# Reshaping a nanobody against a DUF1499 protein

The target is a DUF1499 domain-containing protein from Bacillaceae. The site combines loops, a stretch of strand and a helix near the end of the chain.

Target sequence: MSKSYHGVKDGQLAECPNSPNCVSTQTEKSDKQMQPLPFTGDLAETRRRLKQILNDMDRTSIEMETDTYIHAIVTTKLLRFKDDIEFYLDEQEGLVHFRSASRVGYSDLGVNRKRMENISELYQRRNEEEKA

Starting nanobody: QVQLQESGGGLVQAGGSLRLSCAASGSINTNYMLGWYRQAPGKQREFVAISNNGYENQAGSVKGRFTISRDNAKNTVYLQMNSLEPEDTAVYYCNVFAKAGRYWGQGTQVTVSA

Computed backbone of the complex, before any changes:
């Protein structure tokens, strides 16, 4: 199995490991799969909205950003785990792919999935407000 | 498992309109993300329009001309295509992101003649 990586290779974020501390929109592991987010407007508008959400999150820093990729690190409050959030903005599909994974430990107690559910909810709520 | 069947494709002159339909075999949850994609010969399949939770987005190349909609009572997704151009010629695919995964239809050919 290839080593894990951060970033995008051939349109793909890294596969999730077997441990229950990773969720992704591009994993072949069904128990870790989540639905991608639709673009809101064009590529730049979509990236800006994701950055706004990330910048409003506690203990979250954007580590790297390109036109199509964002890497952020989240430090959990109680246990101080470092989690990586990655977004790949696929203009061809009109979709935002993401991966959220813990750097250490085996179980994340559902934290990565809940985080991405919360981000998805915030993202969709902003879309609804703009259309209303 | 969701099965999707597109219909409504065909030959149309430039400037004309077509309405594509995509019938789903299972219930379409209002929270499912629904989409239309297209693939022209020699090109990669590309996004045309997406609908999710009342939000709709369109590719720049079709903005203002194409509209996605759904009728949940009929388990059907539509694509209204207006002001068609020869560059819109492609096979159009319906796509659903459901809880268990992503599902695609068989595709329907749209050909726009000059």
């Amino acid at each position: 199995m290839s080593k894990s990586y951060h970033g995008v290779k051939d349109g793909q974020l890294a596969e999730c490991p077997n441990s229950p501390n990773c969720v992704s929109t591009q994993t072949e592991k069904s128990d870790k799969q989540m639905q991608p987010l639709p673009f809101t407007g064009d590529l730049a508008e979509t990236r800006r909205r994701l950055k706004q959400i990330l910048n409003d999150m506690d203990r979250t820093s954007i580590e790297m950003e390109t036109d199509t990729y964002i890497h952020a690190i989240v430090t959990t409050k109680l246990l101080r785990f470092k989690d990586d959030i990655e977004f790949y903005l696929d203009e061809q599909e009109g979709l935002v792919h993401f991966r959220s994974a813990s750097r250490v430990g085996y179980s994340d107690l559902g934290v990565n999935r809940k985080r991405m559910e919360n981000i998805s909810e915030l993202y969709q709520r902003r879309n609804e407000e703009e259309k209303a | 498992q969701v099965q999707l069947q597109e219909s409504g494709g065909g030959l149309v002159q430039a400037g004309g309109s077509l309405r594509l339909s995509c019938a789903a075999s299972g219930s379409i949850n209002t929270n499912y993300m629904l989409g239309w994609y297209r693939q022209a010969p020699g090109k990669q399949r590309e996004f045309v329009a997406i609908s999710n939770n009342g939000y709709e987005n369109q590719a720049g190349s079709v903005k203002g001309r194409f509209t996605i909609s759904r009728d949940n009572a009929k388990n059907t997704v539509y694509l209204q295509m207006n002001s068609l151009e020869p560059e819109d010629t492609a096979v159009y695919y319906c796509n659903v992101f459901a809880k268990a995964g992503r599902y695609w239809g068989q595709g329907t050919q749209v050909t726009v003649s000059a």

Numbering is sequential along each chain and follows no antibody scheme. The target site centres on Q33–G41, E91–H97 and the helical E121–K131. Every structure and outcome here is computed, and none is measured. Each candidate is built from, and compared with, the working design: the best so far.

## G54R

Problem: Binder G54, in the CDR2 loop, has no steady target contact. What does arginine do here?

Solution: The candidate comes out behind in the prediction. Arginine forms a salt bridge with target E121, but binder N53 and Y55 lose hydrogen bonds to target Q124 and F39. In this setting, those losses may outweigh the bridge.

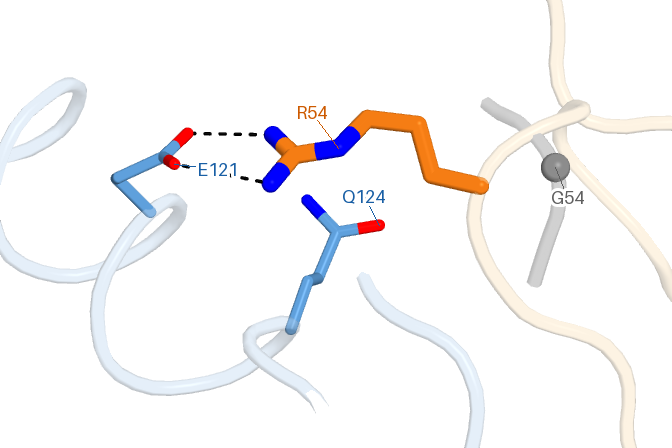
G54R near target E121 and Q124, with the old residue gray, the new orange and the target blue. Dashes in these pictures mark polar contacts in a single prediction; some don't hold up in repeat predictions, and the text doesn't count them.

## N52H and R102S

Problem: Binder N52 in CDR2 grazes target Q35, P38 and Q124, while R102 in CDR3 pairs with target E93. How do histidine and serine compare?

Solution: The predicted loss is large. Histidine hydrogen-bonds to Q35 and rests against Q124, but serine loses E93. That missing contact may be the cost, though neither mutation is tested alone.

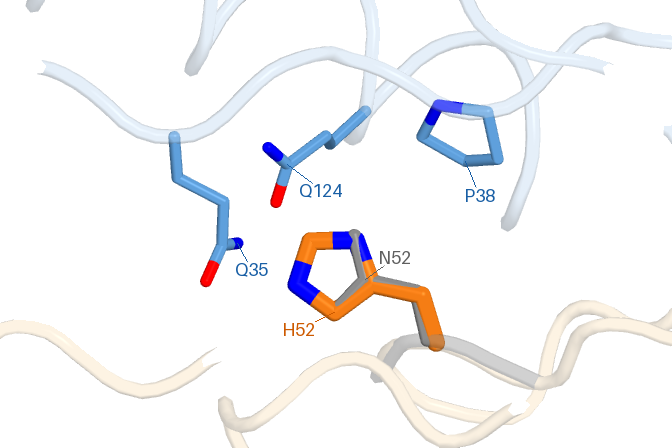
N52H beside target Q35, P38 and Q124.

## F97E

Problem: Binder F97 in CDR3 lies against target Q35, P36 and L95. What happens with glutamate?

Solution: It falls far behind in the prediction, with no reliable pose. A charge probably suits the nonpolar P36 and L95 poorly.

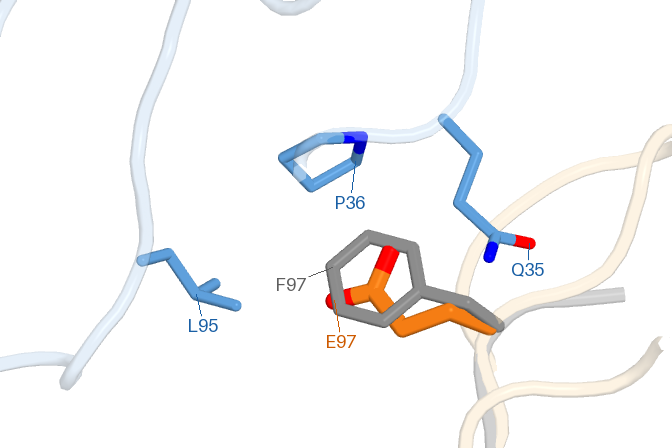
F97E overlaid on the earlier pose, with target Q35, P36 and L95.

## M33I and F97Y

Problem: Binder M33 in CDR1 shares F97's partners and also touches target P38. How do isoleucine and tyrosine fare?

Solution: They bring a predicted gain, and both join the working design. Each covers target P36 and L95, and the backbones of binder Y97 and N31 hydrogen-bond to target Q35. The pair may seat the loops better while keeping nonpolar contact.

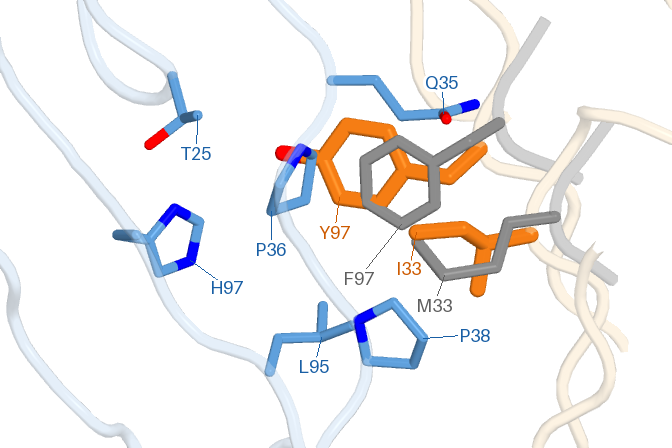
M33I and F97Y near target Q35, P36, P38 and L95.

## Y55F and Y97R

Problem: Binder Y55 in CDR2 touches target T40 and N127 and hydrogen-bonds to the G41 backbone. Binder Y97 meets target Q35, P36 and L95. What if both tyrosines change?

Solution: A large predicted loss follows, and the pose shifts. Phenylalanine retains only N127, while arginine trades L95 for a salt bridge with target E93. Reduced packing at either position could be responsible.

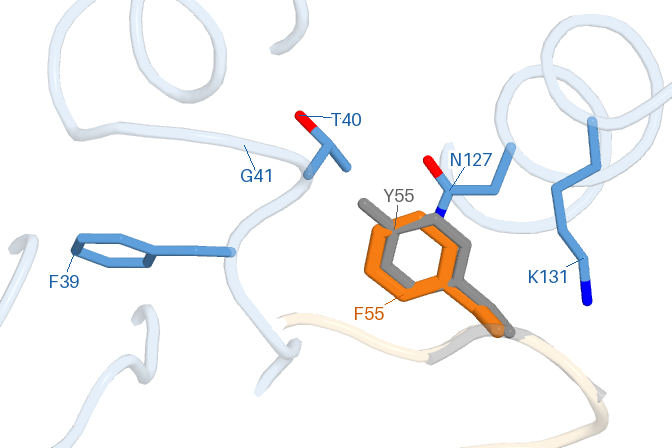
Y55F near target T40, G41 and N127.

## G54R alongside I33 and Y97

Problem: Binder G54 now brushes target K131. What does arginine do in this background?

Solution: It comes out ahead in the prediction and is kept. Arginine bridges both E121 and E128 on the target helix and lies against Q124, while binder Y55 gains a hydrogen bond to the target P38 backbone. Reaching the second glutamate may explain the reversal.

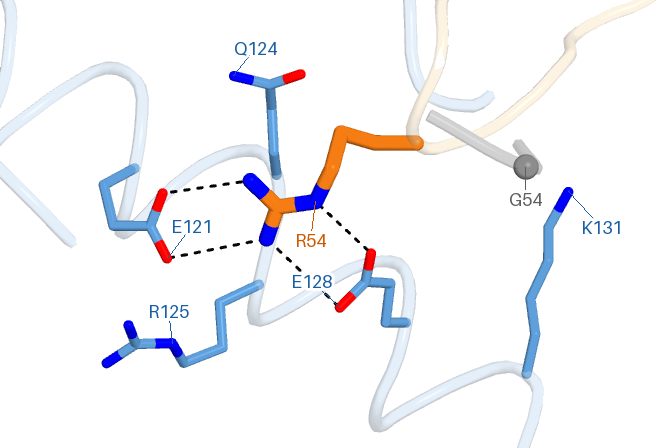
G54R beside target E121, Q124 and E128.

## I33P, Y55R and E56D

Problem: Binder I33 touches target P36 and P38; binder Y55 contacts target P38, T40, Q124 and N127; binder E56 grazes target K131. What does replacing all three do?

Solution: The candidate lands far behind in the prediction. In a shifted pose, proline touches target L95, arginine bonds to the target G41 backbone, and aspartate has no steady partner. Lost packing around P38 is a plausible cause.

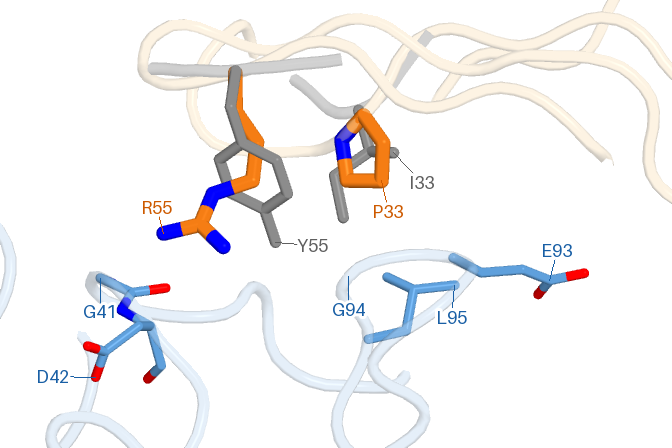
Y55R and I33P near target G41 and L95, with the old binder overlaid on the new pose.

## N52S and N57T

Problem: In CDR2, binder N52 hydrogen-bonds to target Q124, and binder N57 to the target backbone at F39 and G41. How do hydroxyl groups compare with these amides?

Solution: They produce a large predicted loss. Serine only skims target P38, threonine loses the G41 hydrogen bond, and binder R54 loses its bridge to target E121. The shorter side chains probably lack the reach.

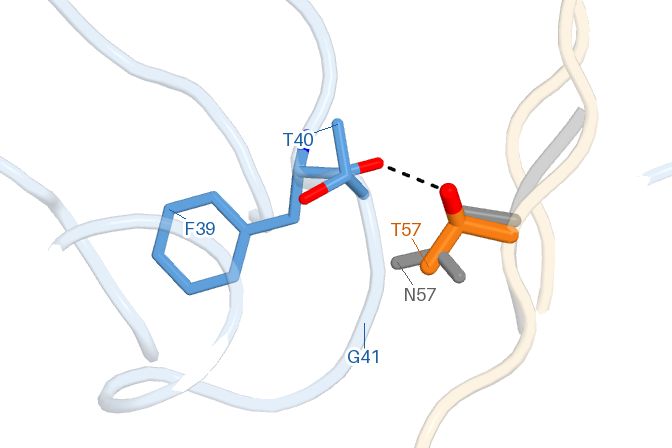
N57T beside target F39, T40 and G41.

## Y55I and E56L

Problem: Binder Y55 lies between the target's P38 loop and helix, and binder E56 brushes target K131. What about aliphatic replacements?

Solution: The prediction is about level, and the working design stays. Isoleucine loses the backbone hydrogen bond but nestles against target P38, T40, Y123 and Q124; leucine remains peripheral. Good packing may substitute for tyrosine's hydrogen bond.

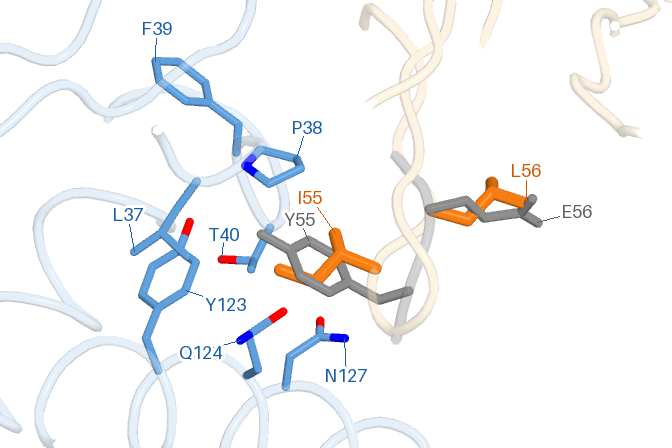
Y55I and E56L near target P38, T40, Y123 and Q124.

## N31D, Y55L and R102D

Problem: Binder N31 in CDR1 grazes target Q35, binder Y55 spans loop and helix, and binder R102 pairs with target E93. What do two aspartates and a leucine change?

Solution: The predicted loss is large, and no dependable pose emerges. Repulsion between binder D102 and target E93 is possible, but there are no contacts to confirm it.

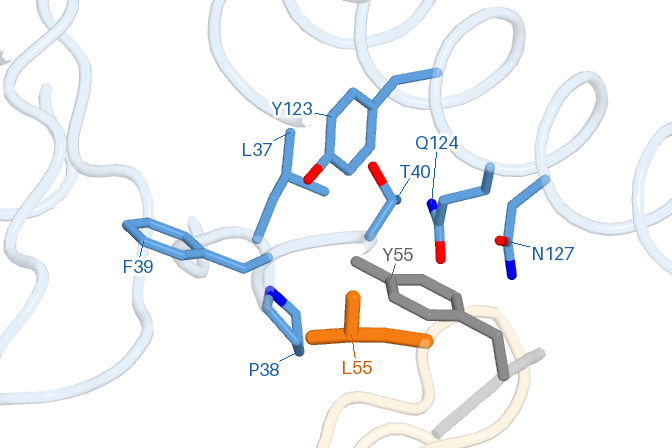
Y55L overlaid on the earlier pose, with target P38, T40, Q124 and N127.

## A100S

Problem: Binder A100 in CDR3 has no lasting target contact. Does a hydroxyl matter?

Solution: The prediction is essentially unchanged, so alanine stays. Serine finds no partner either, which likely explains the tie.

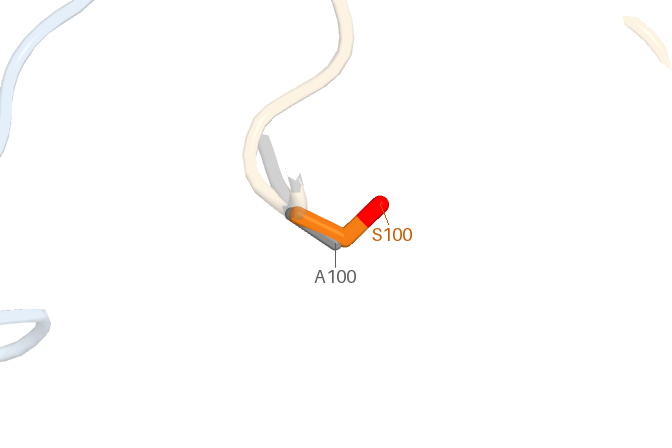
A100S, with no target residue close enough to draw.

## I50T, Y55W and Y97H

Problem: Binder I50 in CDR2 covers target P38, G94 and L95. Binder Y55 spans loop and helix, and binder Y97 covers target P36 and L95. How do threonine and different rings fare?

Solution: They come out far behind in the prediction. Threonine makes only glancing contacts, tryptophan loses target Q124 and the P38 hydrogen bond, and histidine leaves L95. Thinner nonpolar coverage probably contributes.

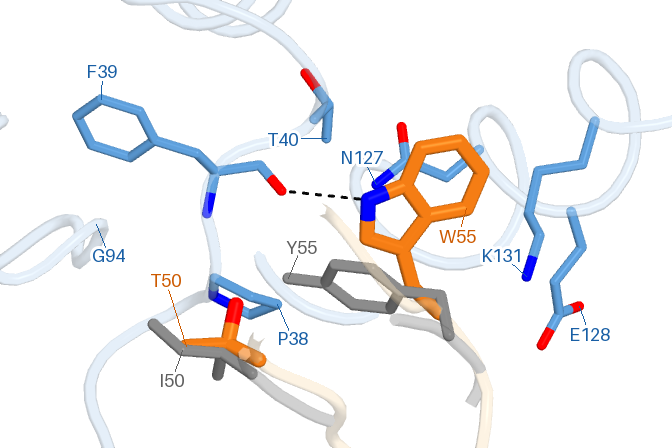
Y55W and I50T near target P38, T40, G94 and N127.

## Y32D, A98K and R102H

Problem: Binder Y32 in CDR1 and A98 in CDR3 skim target Q35, while binder R102 bridges to target E93. What does redistributing charge do?

Solution: The result is a predicted gain, and all three carry forward. Histidine hydrogen-bonds to E93 and rests against it, suggesting that close contact can replace the salt bridge. Aspartate and lysine still only skim Q35, and the contacts cannot single out a cause.

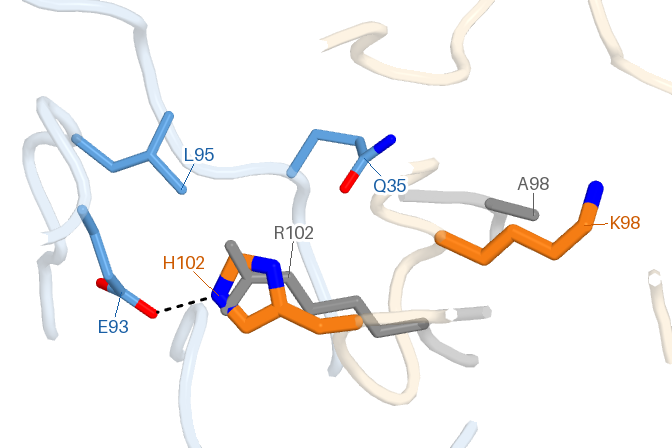
R102H and A98K near target Q35, E93 and L95.

## I33L, R54K and Y55H

Problem: Binder I33 covers target P36, P38 and L95; binder R54 bridges target E121 and E128; binder Y55 touches target P38, Q124 and N127. How do related side chains compare?

Solution: The prediction puts them far behind. Lysine holds no steady contact, leucine touches only target Q35 and P36, and histidine leaves P38, contacting only the helix. The lost bridges and P38 packing may both matter.

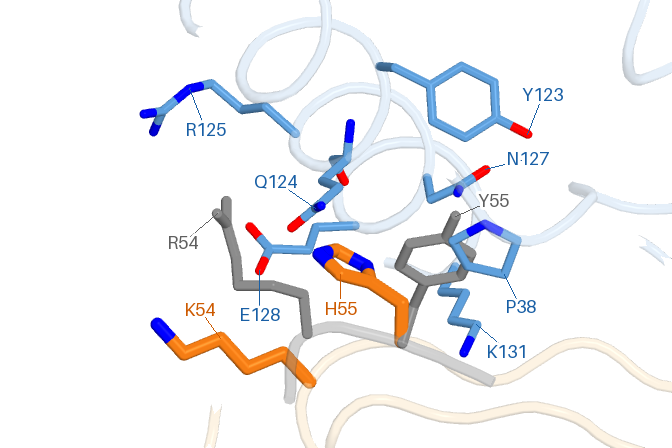
Y55H and R54K near target P38, Q124 and E128.

## N31L, Y55G and Y97W

Problem: The backbones of binder N31 and Y97 bond to target Q35. Y97 also covers target P36, L95 and H97, while binder Y55 spans loop and helix. What follows from leucine, glycine and tryptophan?

Solution: A large predicted loss results, with no trustworthy pose to explain it. Glycine removes a packing side chain and tryptophan may crowd its site, but both explanations are conjecture.

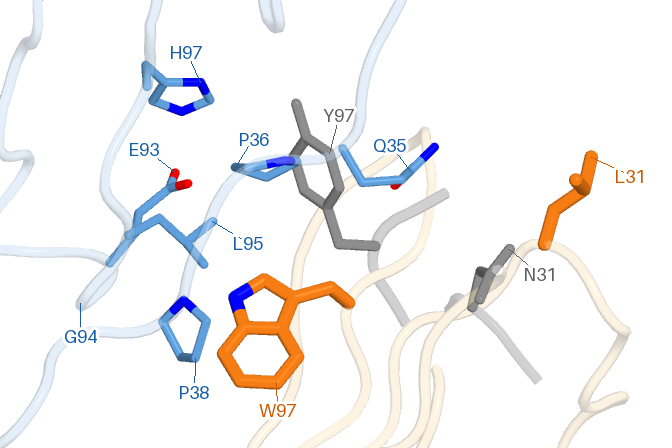
Y97W and N31L near target Q35, P36, L95 and H97.

## The final design

The best design carries Y32D, M33I, G54R, F97Y, A98K and R102H. It comes out far ahead of the start in the prediction, with a confidently modelled interface.

Final sequence: QVQLQESGGGLVQAGGSLRLSCAASGSINTNDILGWYRQAPGKQREFVAISNNRYENQAGSVKGRFTISRDNAKNTVYLQMNSLEPEDTAVYYCNVYKKAGHYWGQGTQVTVSA

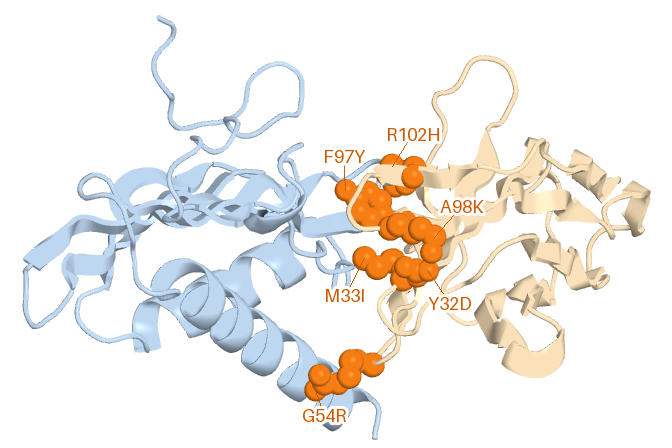
The final complex, with the target pale blue, the binder pale orange and mutated side chains as orange spheres.

## What this target wants

The predictions favor nonpolar cover over target P36, P38 and L95, supplied by binder I33, I50 and Y97. At the helix, they favor arginine at binder position 54, when it reaches both target E121 and E128.

Binder position 55 appears to need a side chain that packs against both loop and helix: tyrosine, or isoleucine as tested alongside E56L. Binder N52 and N57 supply amide hydrogen bonds nearby. Target E93 suits histidine or arginine at binder position 102, while framework residues Y37, Q44 and F47 hold target Q92–G94.

The clearest thing to avoid is glutamate at binder position 97. Combined mutations also argue, less directly, against shortening those two asparagines, uncovering target P38 or L95, and leaving binder position 102 without its E93 contact.